Q: The target is the probable transcription termination protein NusA from Methanobacteriales.

Target sequence: MSIKFNSNEIRYIALFESMTGAMVKDCLVDEDHSKVTYVVKNGDMGLAIGKGGSTVNKVKRAVDKGVEIVEHSDDPTVFIKNLLAPAQLKSIKVLKKESGETIATVTADNTNKRIAIGKDGVNIERAKLLANRQHNISNIILK

Starting minibinder: MSEVEKLYEEGKKYIEKAIKELETSFFSGSGAAGLIADEEQRKLYIEVMKELLEEIKEEVEANQ

A: All structures and binding effects here are computed predictions, not experimental measurements.

Q: How would binding shift if the binder took on L35S + D38E + L44I + L52F, in its loop and second helix?

A: The starting design has no reliable placement on the target, so these residues have no known partners. Binding is predicted to weaken. The mutant also lacks a reliable placement, leaving the cause unclear.

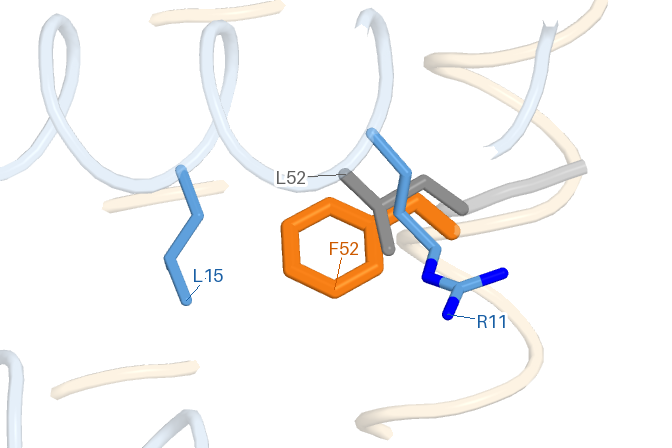
L52F near target Arg11 and Leu15, with the old side chain gray, the new one orange and target residues blue. Each close-up shows one of several predicted models, with close polar atoms joined by dashes; the text follows the consensus of the predictions, so the two can differ.

Q: Does Y14F, in the binder's first helix, strengthen its hold?

A: No, predicted binding stays roughly where it was. The ring loses its hydroxyl, but neither version docks convincingly enough to show what that group does.

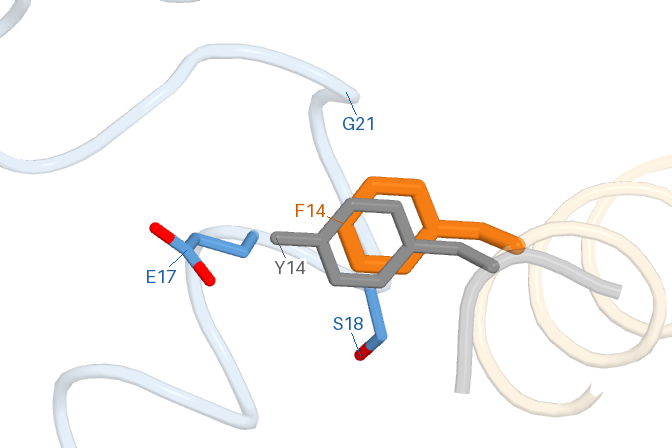
Y14F with target Glu17, Ser18 and Gly21.

Q: Is the interaction likely to be reinforced by Y14H + L44R + M49F + E55A, spread over both helices?

A: No, it is likely undermined. Contacts are uncertain before and after, so no single mutation can be blamed.

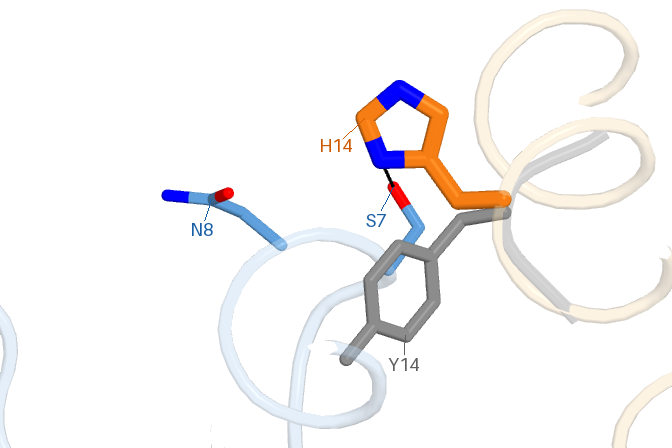
Y14H with target Ser7 and Asn8.

Q: Say whether L7Y + L35V + Q41L + Y45F, spanning both helices and the loop, hurts or helps.

A: It hurts predicted binding. Neither design settles on the target, so contacts offer no explanation.

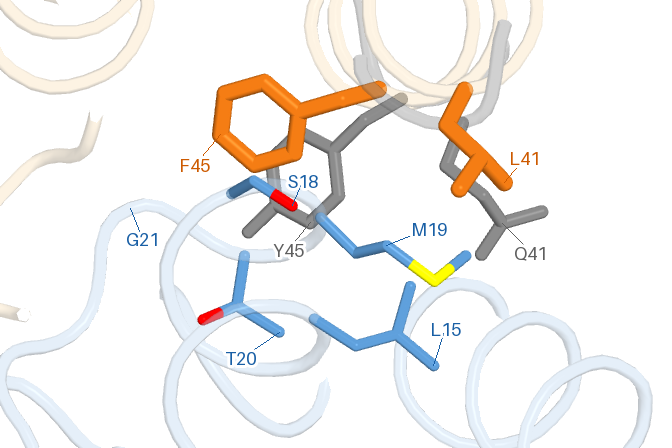
Y45F and Q41L with target Leu15, Ser18 and Met19.

Q: Should I prioritize L35Y + L44F, which turns two binder leucines aromatic?

A: No, predicted binding falls. The rings may be too bulky, but without a trustworthy complex that is a guess.

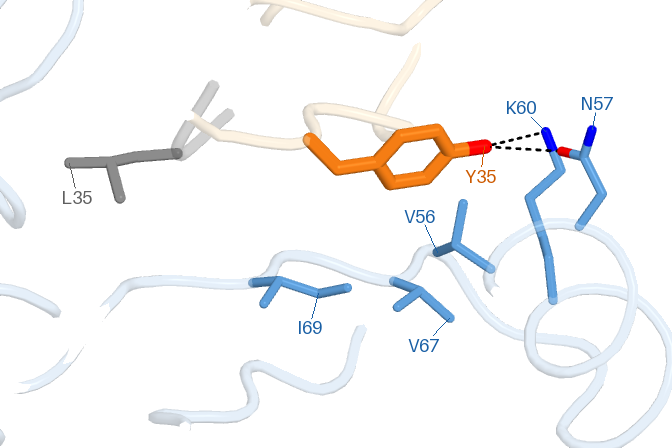
L35Y with target Val56, Asn57 and Lys60.

Q: How would binding shift with L52I, in the second helix?

A: It would probably not shift. Isoleucine keeps leucine's size and hydrophobicity, and the docking remains uncertain.

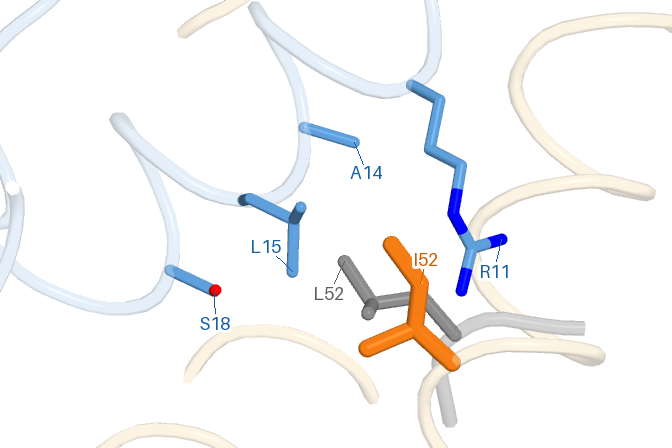
L52I with target Arg11, Ala14, Leu15 and Ser18.

Q: Does L7Q + Y14G + L44N + M49W, across both helices, strengthen the hold?

A: No, modelled binding gets weaker, again with no dependable contacts. Losing hydrophobic side chains and adding a flexible glycine could destabilize the helices.

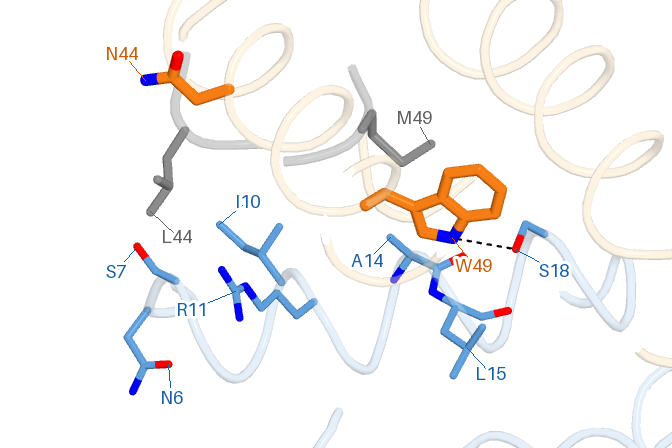
L44N and M49W with target Ser7, Ile10, Arg11 and Ala14.

Q: Is the interaction likely to be reinforced by the loop mutation L35Y alone?

A: No, it is likely left as is, with placement still unresolved. That suggests the earlier loss with L35Y + L44F comes from L44F or the combination.

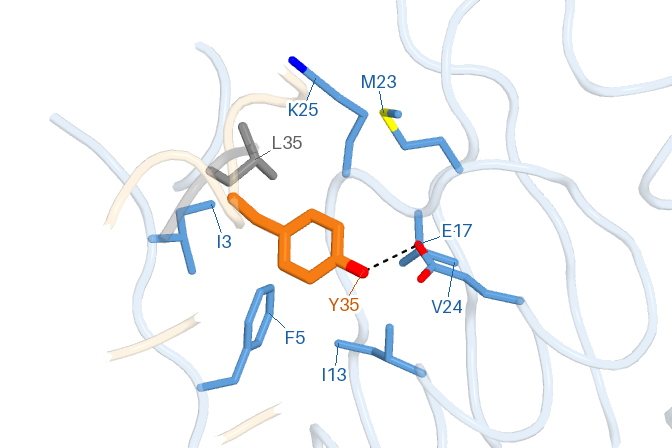
L35Y with target Phe5, Ile13, Val24 and Lys25.

Q: Say whether S30N + L44I + Y45A + L52P, in the loop and second helix, hurts or helps.

A: It is predicted to hurt. No contacts can be trusted, though proline tends to break helices and is a plausible culprit.

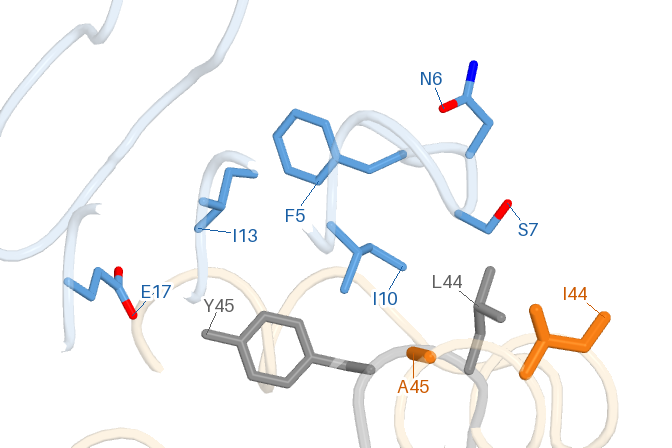
L44I and Y45A with target Phe5, Ser7, Ile10 and Ile13.

Q: Should I prioritize G11A + M49F, one in each helix, where the old residues have no established partners?

A: Yes, predicted binding rises, and this becomes the best design so far. The binder now docks convincingly, its Ala11 against target Ser18 and its Phe49 against target Ala14. Alanine may steady the first helix while the ring covers a small nonpolar side chain, but their contributions are not separated.

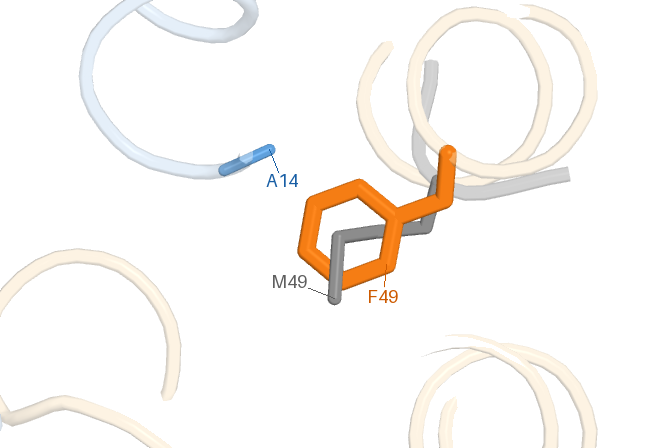
M49F with target Ala14.

Q: On that design, binder Phe49 rests on target Ala14, and binder Ile56 grazes target Ser18. How would binding shift with F49L + I56L?

A: It would probably not shift, so neither is kept. Leu49 only brushes Ala14 and Leu56 has no lasting contact, suggesting the ring is dispensable.

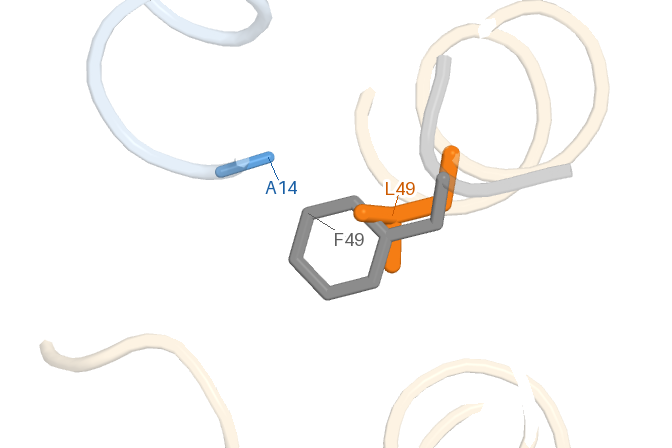
F49L with target Ala14.

Q: In the first helix, Val4 grazes target Lys58, Leu7 lies against target Met19 and Lys58, Tyr8 against Met19, and Ile15 against Ser18. Does V4E + L7R + Y8F + I15K strengthen the hold?

A: No, predicted binding gets far weaker, and the docking becomes unreliable. Three nonpolar side chains turn charged, probably spoiling this packing face, and Arg7 may repel target Lys58.

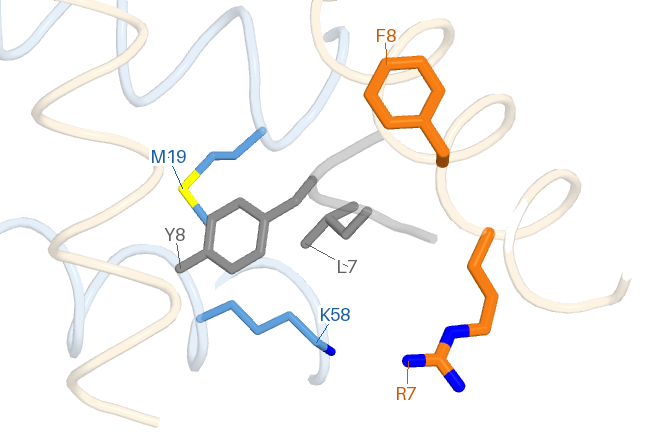
L7R and Y8F with target Met19 and Lys58.

Q: Binder Val4 skims target Lys58, and the loop's Ala32 makes a backbone-to-backbone hydrogen bond with target Val24. Is the interaction likely to be reinforced by V4L + A32G?

A: No, it is likely left as is, and the mutant is set aside. Neither new residue holds a steady contact, so the old contacts seem to matter little.

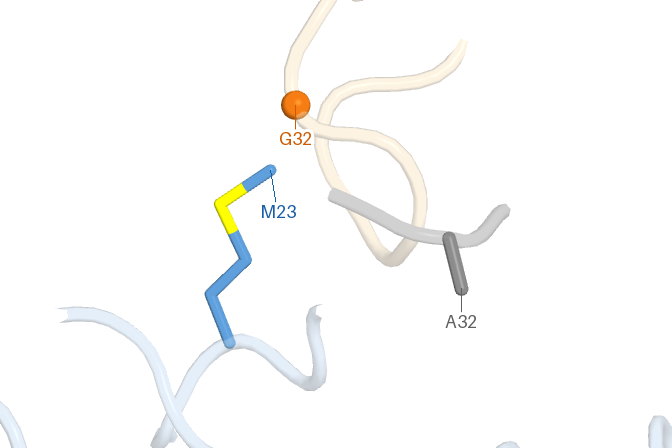
A32G with target Met23.

Q: Tyr45, in the second helix, sits against target Ile10. Say whether Y45F hurts or helps.

A: It helps predicted binding and joins the best design so far. Phe45 touches target Phe5 as well as Ile10, and this nonpolar patch probably suits a ring without a hydroxyl.

The binder's loop also rearranges. Leu35 gains contacts with target Phe5 and Ile13, Ala32 trades its Val24 bond for a backbone hydrogen bond to target Glu17, and Ser30 loses its bond to Glu17. Y45F also appears in an earlier mutant predicted to be weaker, where other mutations or the different background may mask it.

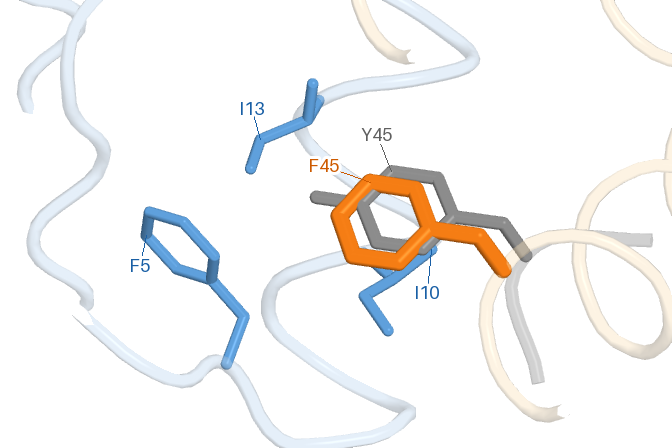
Y45F with target Phe5, Ile10 and Ile13.

Q: Binder Leu35 nestles against target Phe5, Ile13 and Lys25. Binder Gln41 contacts target Lys4 and Phe5, hydrogen bonding to the latter's backbone. Should I prioritize L35V + Q41M?

A: No, predicted binding falls sharply, and no reliable placement survives. Valine has less reach and methionine lacks glutamine's hydrogen-bonding amide, so either could be responsible.

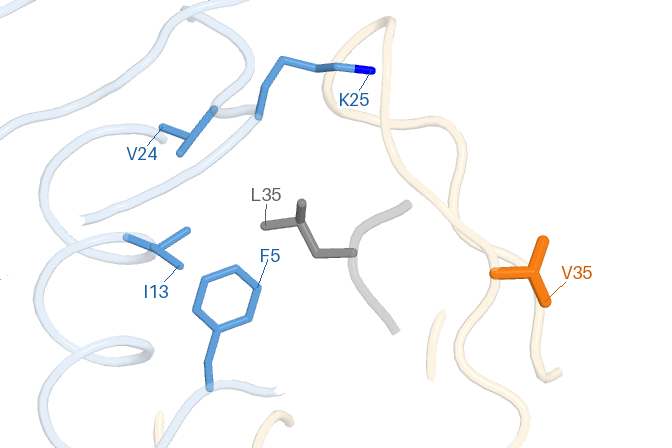
L35V with target Phe5, Ile13, Val24 and Lys25.

Q: The loop's Gly31 brushes target Glu17 and Met23, while binder Leu52 covers target Ala14 and Leu15. How would binding shift with G31S + L52K?

A: It would likely weaken greatly, with the docking no longer dependable. Lysine probably suits that hydrophobic patch poorly, especially near target Arg11, though the loop may also need glycine's flexibility.

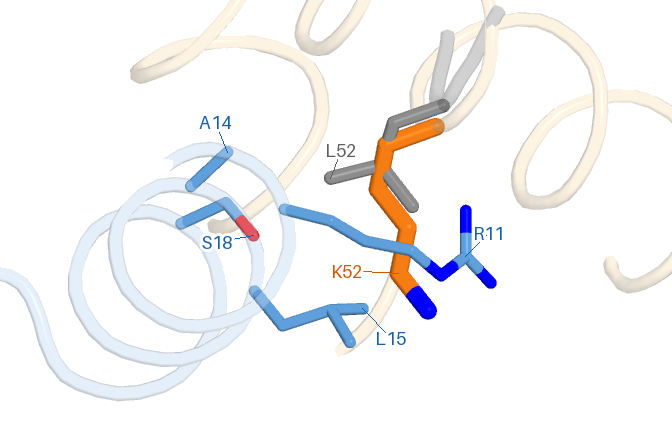
L52K with target Arg11, Ala14, Leu15 and Ser18.

Q: Binder Ala18, in the first helix, has no steady target contact. Does A18K strengthen the hold?

A: No, predicted binding gets weaker. Lys18 has no lasting contact either, but the loop shifts. Binder Leu35 leaves target Phe5 and Ile13, while binder Ala32 gives up Glu17, touches Phe5 and regains its Val24 bond. The long, charged side chain may disturb the binder's own packing.

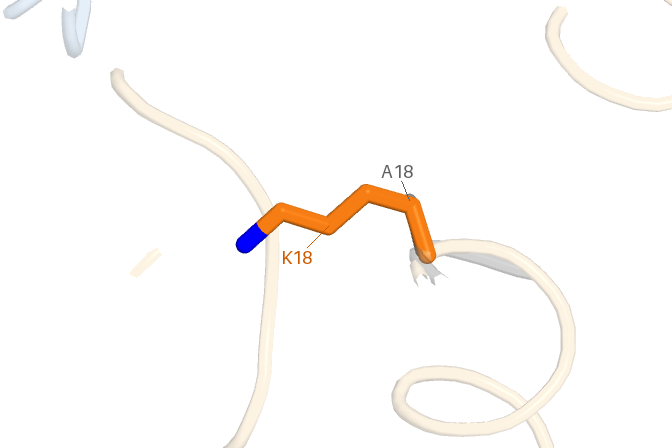
A18K, with no target residue close enough to draw.

Q: Binder Ile15 rests on target Ser18, Ala32 hydrogen bonds through its backbone to target Glu17, and the loop's Ala33 and Ile36 lack steady contacts. Is the interaction likely to be reinforced by I15L + A32V + A33I + I36V?

A: Yes, it is likely reinforced, making this the best design so far. Leu15 stays on Ser18, Val32 only grazes Glu17, and Ile33 and Val36 still have no stable partner. Binder Leu35 additionally reaches target Val24, so the loop may be better seated, though no one mutation can be credited.

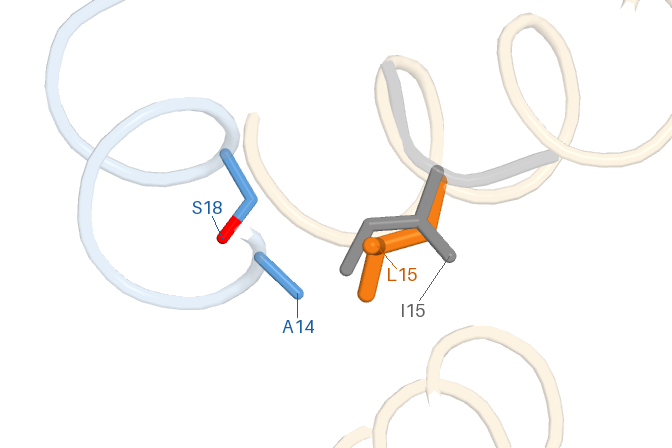
I15L with target Ala14 and Ser18.

Q: Binder Phe49 now lies against target Ile10 and Ala14. Say whether F49M hurts or helps.

A: Neither, according to the predictions, so Phe49 stays. Met49 just skims Ala14, while binder Val32 gains a backbone hydrogen bond to target Glu17. This tolerance hints that G11A matters more than M49F in their shared gain, although the background has since changed.

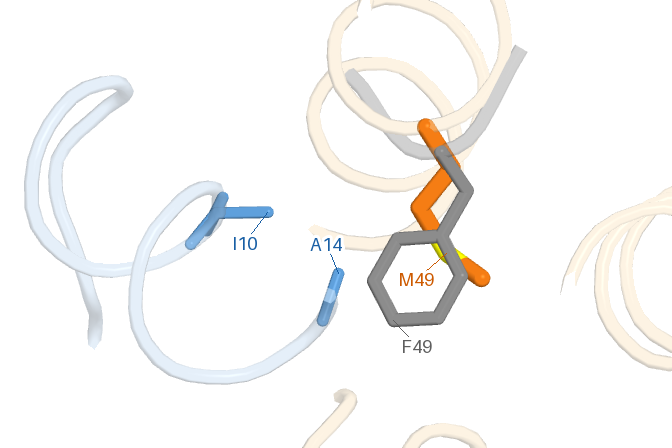
F49M with target Ile10 and Ala14.

Q: Which design is best overall?

A: The one carrying G11A + I15L + A32V + A33I + I36V + Y45F + M49F, with a confident modelled interface and far better predicted binding than the start.

Final sequence: MSEVEKLYEEAKKYLEKAIKELETSFFSGSGVIGLVADEEQRKLFIEVFKELLEEIKEEVEANQ

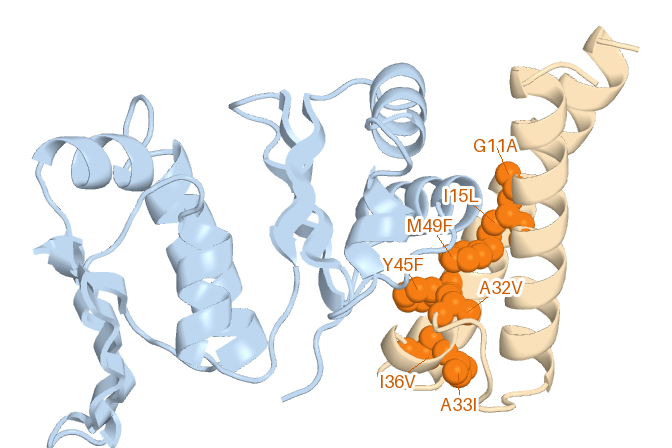
The final complex, with the target pale blue, the binder pale orange and side chains that differ from the start as orange spheres.

Q: What does this target want from a binder?

A: The predictions favor hydrophobic coverage of the target's helix around Ile10, Ala14 and Leu15, supplied by binder Leu44, Phe45, Val48, Phe49 and Leu52. Position 45 prefers phenylalanine to tyrosine, while 49 also accepts leucine or methionine. Binder Ala11 and Leu15 fit against target Ser18, and the loop's Leu35 covers target Phe5, Ile13, Val24 and Lys25.

Polar contacts complete the modelled interface. Binder Gln41 hydrogen bonds to the backbone of target Phe5, and binder Tyr14 to target Glu17. Binder Glu3, Asp38 and Glu55 form salt bridges with target Lys58, Lys4 and Arg11 respectively, though their value is not tested individually.

The predictions argue against lysine at binder position 18. With less certainty, because these mutations come in groups, they also disfavor charges at 7, 15 and 52, shortening Leu35, and removing the amide of Gln41.